# Minibinder mutations against hydroxyethylthiazole kinase

The binder covers an exposed strand edge and the flanking helices of hydroxyethylthiazole kinase from Methanomethylophilaceae. All structures and binding effects described here are computed, not measured.

Target: MDSVGGSGAAAAEALAKRTGAVVGMTGPVDYVSDGKRTYSLSNGHELMGRVSGTGCMLSAVVGCYVGTKGASIDSVGAAISAFCIAGDLAGEKARGPGTFKPLLFDALYNMDGKVADERRRYRSCTAST

Starting binder, 67 residues: SFMFMYHVPGRHIIMVAASEKLAEKVMREFMEFLREEYGEELSEEEMERIRAEMMRQFEANRAAANN

Co-folded model of the target and the binder:
């Protein structure tokens, strides 16, 4: 299901091209681009937008992945995917924002690369297709 | 690597630059992007707050890189 996805994908790619940076944009659908390729990611739970502090958590996850693997569309995309998958896992058990946030922390703490690979939902959306 | 994150309504924007030179370009180009995409929604005061936050994130990244 595409949201304003074409507009979001185009914005991510345009920003990456003009800055030279790898760009991630979260939202109903997440996008990551390096200016040459753009992926959409459909993981994530609605409650992630309703609790404070998720931006700081995302920043920490991205920093960890980029610090370990280097800055690339793959490492930033993996970080966003892992974060959003943790949100999906937390959302399966949460009863509201108050229970969601601790569950999100636990999911990130226990994140297993195998679990992330099994749940990952990537879709290419390059404009040059 | 220099990482910038900014929260706008409905989304987070994350930018990762491989070098300090690219990070300086990111700061300039992102401010123009915001003006183009959110200029009618963001006051000059809000734009200046965003610029200040980007500068703080840049300096934090530079300090970390120097160890």

The binder's second strand pairs with target V22, G24 and T26. On one side its sheet meets target L58, V62 and V66, and on the other its first helix lies along target L15, R18 and T19. Each candidate is compared with the baseline, the best design so far. Residues belong to the binder unless marked as the target's.

1. G10M/I14V/V16M/E29D. G10 grazes target T26, I14 packs against target L58, V62 and I80, V16 meets target V66 and V76, and E29 forms a salt bridge with target R18. The candidate is predicted to weaken binding. Strand pairing survives, but V14 loses those hydrophobic partners, M16 loses target V76 and D29 loses the bridge. Poorer packing is a likely cause.

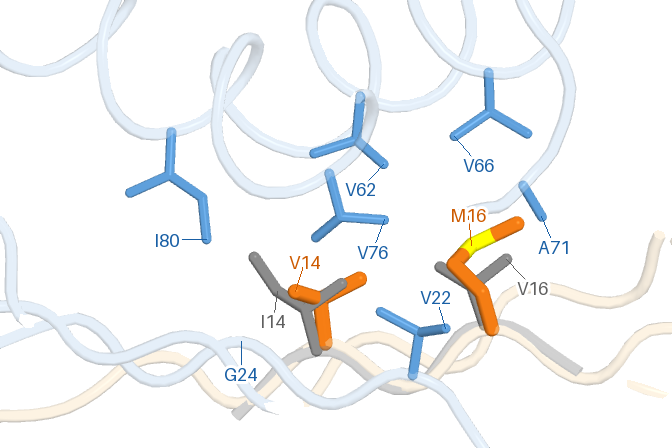
I14V and V16M near target V62, V66, V76 and I80, with old side chains gray, new ones orange and target residues blue. Only one of the repeated predictions is pictured each time, with dashes for its possible hydrogen bonds; the text goes by what most predictions agree on, which may be fewer bonds.

2. M5L/A63E. M5, on the first strand, lies against target G55, L58 and S59, while A63 has no stable contact. Predicted binding is essentially unchanged, so the baseline stays. L5 reaches only target G55, suggesting that methionine's longer reach is dispensable.

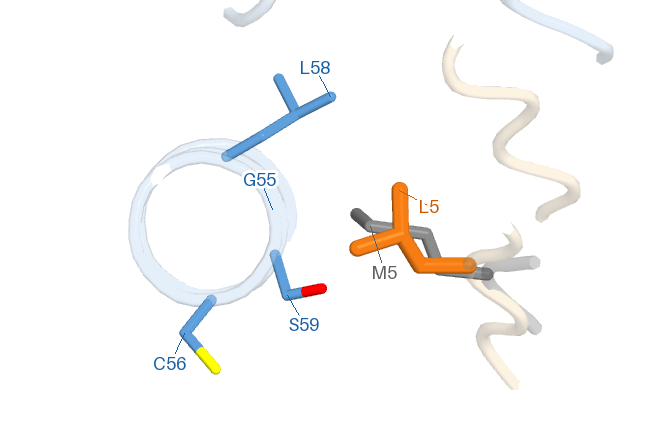
M5L beside target G55, L58 and S59.

3. P9L/A18K/E32A/E41Q. Of these, only E32 engages the target, through a salt bridge with R18. The mutations are predicted to strengthen binding and become the baseline. K18 now rests its long side chain on target A71, while A32 hardly reaches target R18. The new loop contact may help, but no mutation is isolated.

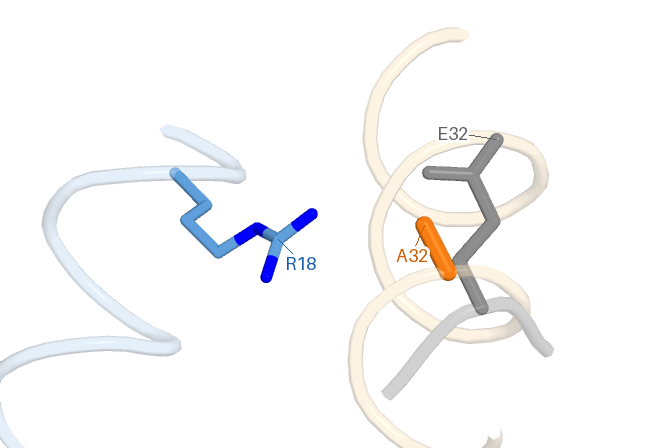
E32A beside target R18.

4. Y6H/H12E. Y6 makes no lasting contact, and H12 hydrogen-bonds with target T26 and touches target G55. This pair is also predicted to strengthen binding and is carried forward. E12 keeps the backbone bonds to target T26 but leaves target G55, and H6 touches nothing steadily. The contacts do not explain the gain.

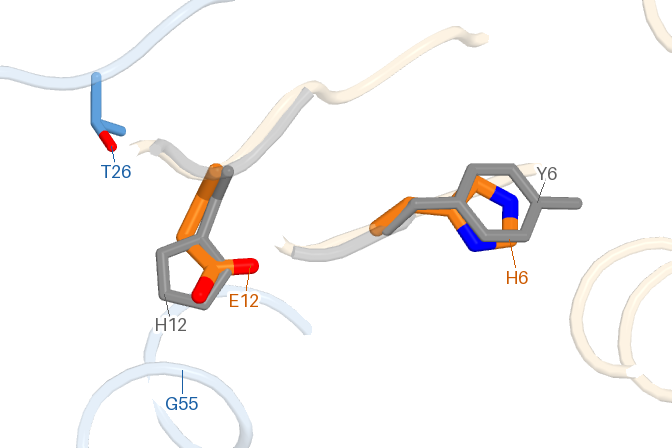
H12E and Y6H, with target T26 and G55.

5. V16A/E29K. V16 sits against target V66 and V76, and E29 pairs with target R18. Together the mutations are predicted to weaken binding sharply. The binder shifts, A16 keeps only its backbone bond, and K29 loses target R18. Alanine probably underfills the hydrophobic patch, and the charge reversal may add to the cost.

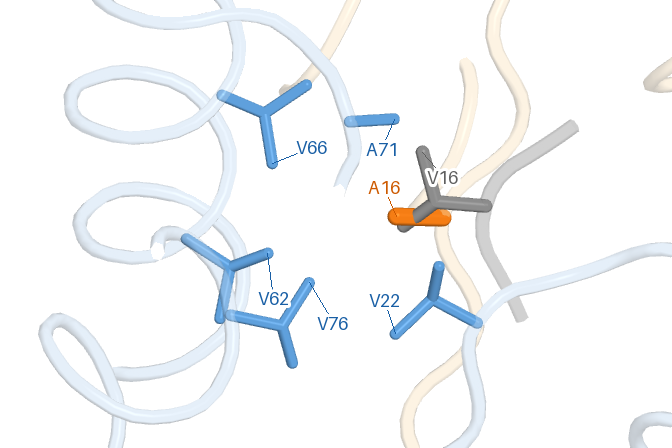
V16A near target V22, V66 and V76.

6. M15L/E36K. M15 touches target L15, and E36 forms a salt bridge with target R18. Predicted binding holds about level, and the baseline stands. The new leucine also reaches target A21 and V23, while K36 puts a positive charge near target R18. Either the effects cancel or both are small.

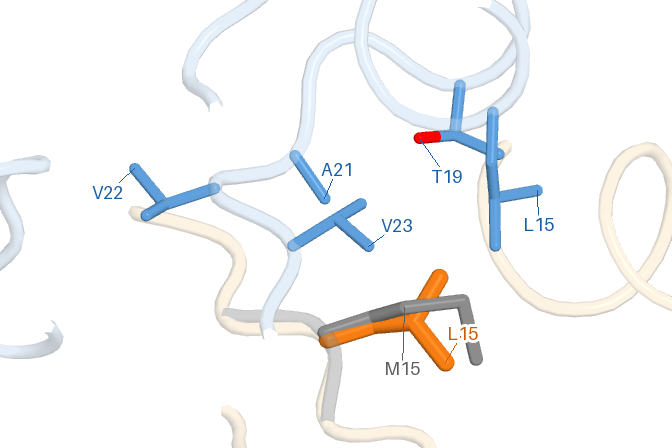
M15L among target L15, A21 and V23.

7. S1V/M3S/F30Y/Y38F. S1 brushes target V66, M3 lies on target S59 and V62, F30 meets target L15, and Y38 grazes target A11. The set is predicted to weaken binding greatly. V1 packs against target V66 and Y30 keeps target L15, but S3 and F38 lack steady contacts. Losing methionine's hydrophobic cover is one plausible cause, and placing tyrosine's hydroxyl in nonpolar surroundings is another.

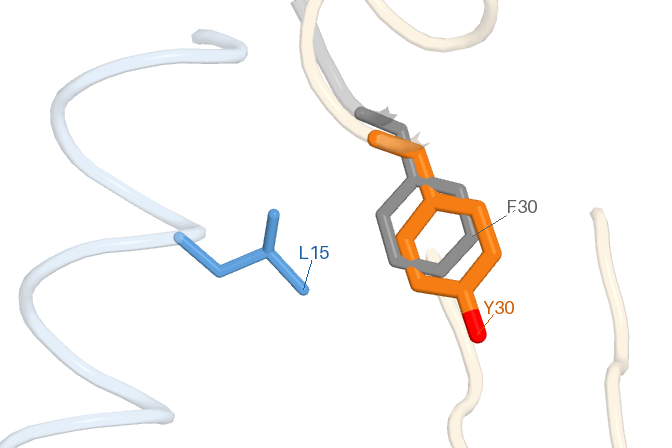
F30Y beside target L15.

8. M15E/V16Y/A32Y/F33L. M15 contacts target L15, V16 contacts target V66 and V76, A32 skims target R18, and F33 spans target A11, L15, R18 and M25. A large loss of binding is predicted. Although Y32 gains packing on target R18, Y16 trades target V76 for A71, and L33 loses target A11 and M25. E15 also sets a charge against target L15, so the hydrophobic fit probably suffers on both sides of the strand.

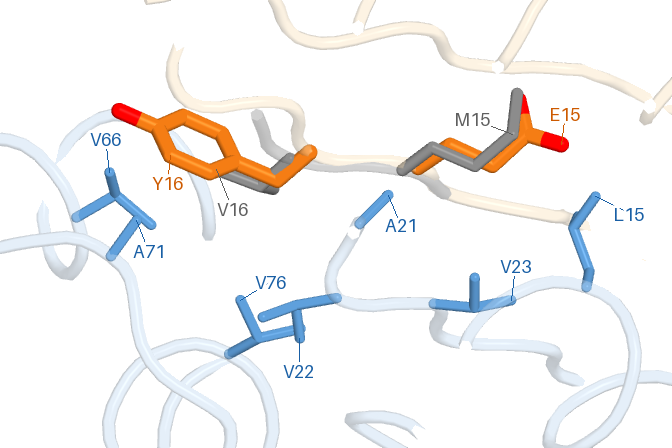
V16Y and M15E, with target L15, V66, A71 and V76.

9. S1Y/R11N/K25N/E29Q. S1 is at the fringe near target V66, R11 rests on target T26, K25 rests on target T19, and E29 bridges to target R18. These are predicted to weaken binding severely. Y1, N25 and Q29 all form new hydrogen bonds, but the salt bridge goes, N11 hardly touches the target, and V16 leaves target V76. The polar contacts apparently cannot replace what is lost.

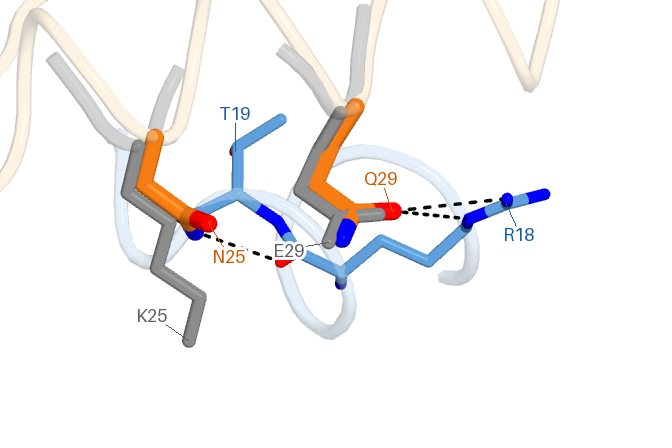
E29Q and K25N beside target R18 and T19.

10. R11Y/E12M/F30H/F33L. R11 and E12 meet target T26, both phenylalanines meet target L15, and F33 extends to target A11 and M25. Binding is predicted to weaken. Y11 moves onto target M25 and G27, M12 keeps only backbone pairing, and L33 again loses its outer contacts. With a more polar H30 as well, the helix probably covers this nonpolar surface less well.

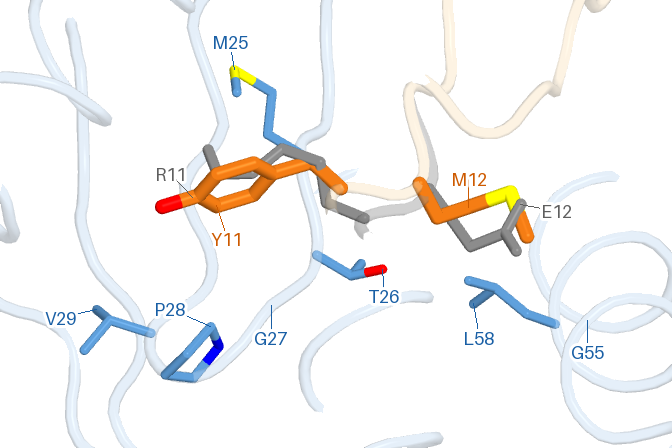
R11Y and E12M near target M25, T26 and G27.

11. I13R/I14Q/V16Y/E36D. I13 touches target M25, I14 and V16 face the hydrophobic patch around target V62, and E36 pairs with target R18. The candidate is predicted to weaken binding drastically. No reliable bound arrangement emerges, so its contacts are unknown. Charged, polar and bulky side chains probably suit this closely packed strand poorly.

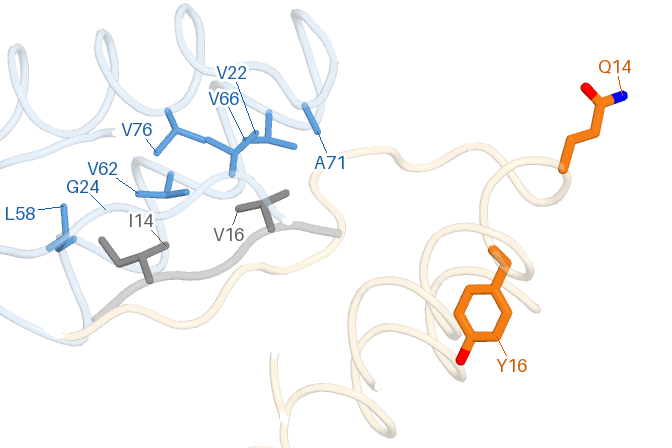
V16Y and I14Q laid onto the baseline's pose, with target L58, V62, V66 and V76.

12. M3I/M5P/E12P/L22Q. The methionines cover target L58, S59 and V62, E12 bonds to target T26, and L22 touches target G20. Weaker binding is predicted. Q22 gains a hydrogen bond to the target G20 backbone, but I3 and P5 cover less, and I14 loses target L58 and I80. Proline lacks a backbone NH and may distort both strands, although P12 still pairs with target T26.

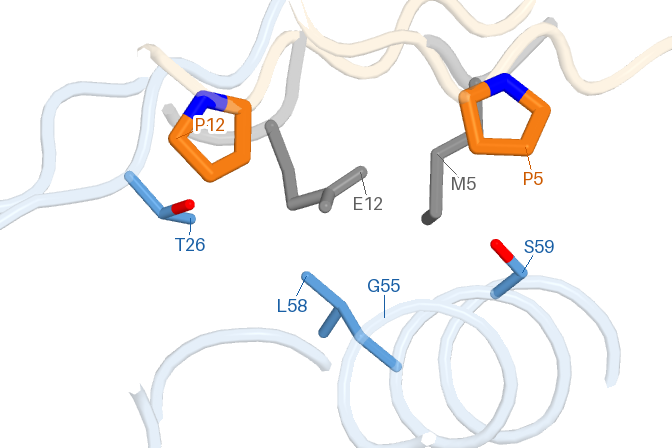
E12P and M5P near target T26, L58 and S59.

13. E12Y/I13E/E29V/Y38D. E12 engages target T26, I13 lies on target M25, E29 bridges to target R18, and Y38 skims target A11. The combination is predicted to weaken binding substantially. Y12 adds hydrogen bonds to target T54 and G55, but V29 cannot form the bridge and D38 has no steady contact. E13 puts a carboxylate against nonpolar target M25, a likely penalty.

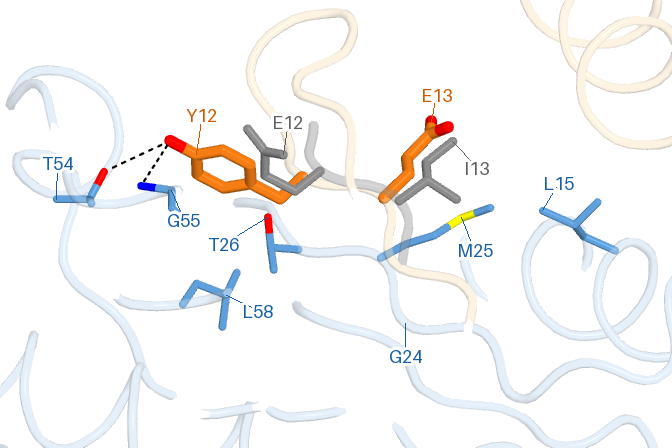
E12Y and I13E, with target M25, T26, T54 and G55.

14. E12H/A32E. E12 bonds to target T26 and A32 skims target R18, and both revert to their starting residues. Little change in binding is predicted, so the baseline is kept. H12 regains target G55, but E32 does not recover its salt bridge. The earlier gains may therefore owe more to the accompanying mutations.

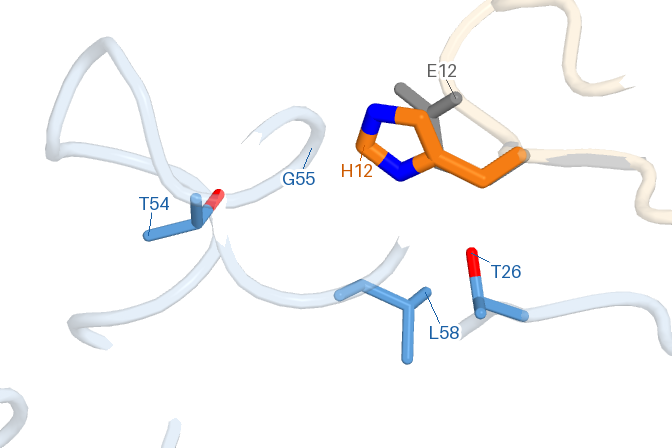
E12H beside target T26 and G55.

15. L22A/E29K/A32V/E36F. L22 touches target G20, while E29 and E36 bridge to target R18 and A32 grazes it. Binding is predicted to stay about the same, and nothing is carried forward. Both bridges disappear and A22 loses contact, though K29 still packs against target R18 and T19. The bridges thus seem dispensable, pointing to V16A as the likelier problem in candidate 5.

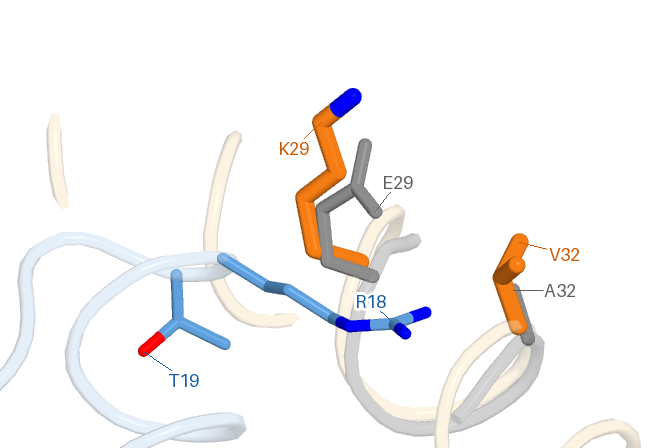
E29K and A32V beside target R18 and T19.

16. K25A/A32S/E36R/Y38R. K25 rests on target T19, A32 and E36 face target R18, and Y38 brushes target A11. The mutations are predicted to weaken binding. S32 hydrogen-bonds to target R18, but A25 nearly loses contact and neither arginine settles on the target. Since position 36 tolerates lysine and phenylalanine in other candidates, positions 25 and 38 are likelier causes.

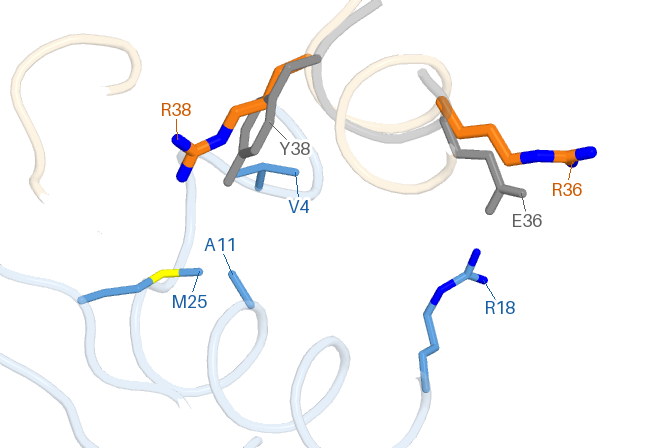
Y38R and E36R, with target A11 and R18.

17. S1D/L22V/K25R/E29D. S1 grazes target V66, L22 meets target G20, K25 and E29 lie on target T19, and E29 bridges to target R18. The prediction is for weaker binding. V22 adds target A21 and R25 bonds to the target T19 backbone, but the shorter D29 loses that threonine and the bridge. D1 also brings a charge against hydrophobic target V66, which may contribute.

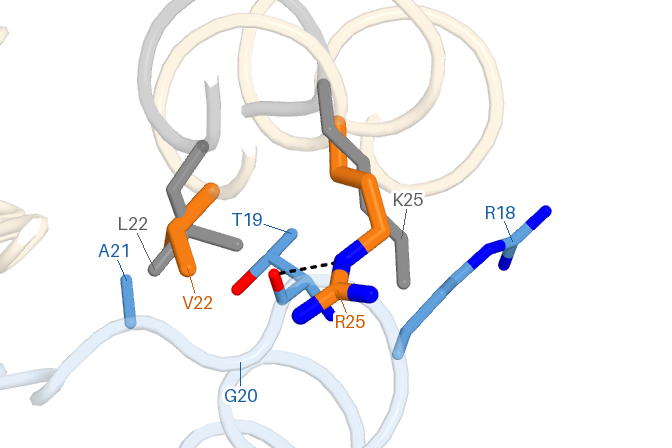
K25R and L22V near target T19, G20 and A21.

The best design is candidate 4, which carries Y6H/P9L/H12E/A18K/E32A/E41Q. It has a confidently modelled interface and is predicted to bind much more strongly than the starting binder.

Final binder: SFMFMHHVLGREIIMVAKSEKLAEKVMREFMAFLREEYGEQLSEEEMERIRAEMMRQFEANRAAANN

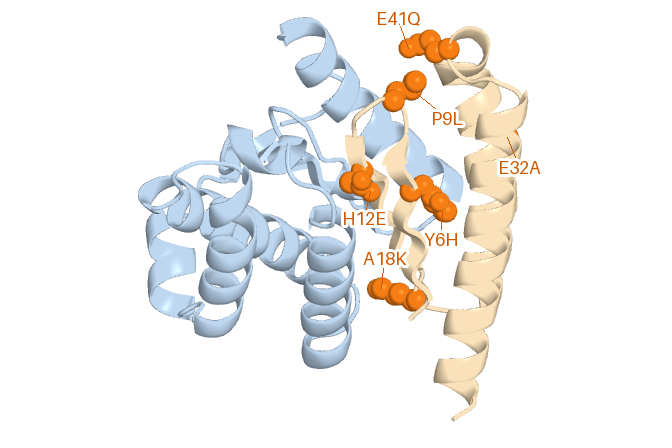
The final complex, with the target pale blue, the binder pale orange and side chains that differ from the start as orange spheres.

## What the target wants

The predictions favor a strand whose positions 12, 14 and 16 pair with the backbone of target T26, G24 and V22, with hydrophobic side chains on both faces. Branched I14 and V16, supported by M3, suit the patch formed by target L58, V62, V66, V76 and I80. On the other face, I13, methionine or leucine at 15, and the rings of F30 and F33 suit target L15 and M25.

The rim appears more permissive. Position 12 accepts glutamate or histidine, K18 offers a contact with target A71, and the salt bridges to target R18 look optional.

The predictions argue against charged or polar residues at 13 to 15, resizing I14 or V16, shrinking M3 or F33, prolines in the strands, and trading packing for extra hydrogen bonds. Every candidate combines mutations, so these preferences for individual positions remain inferences.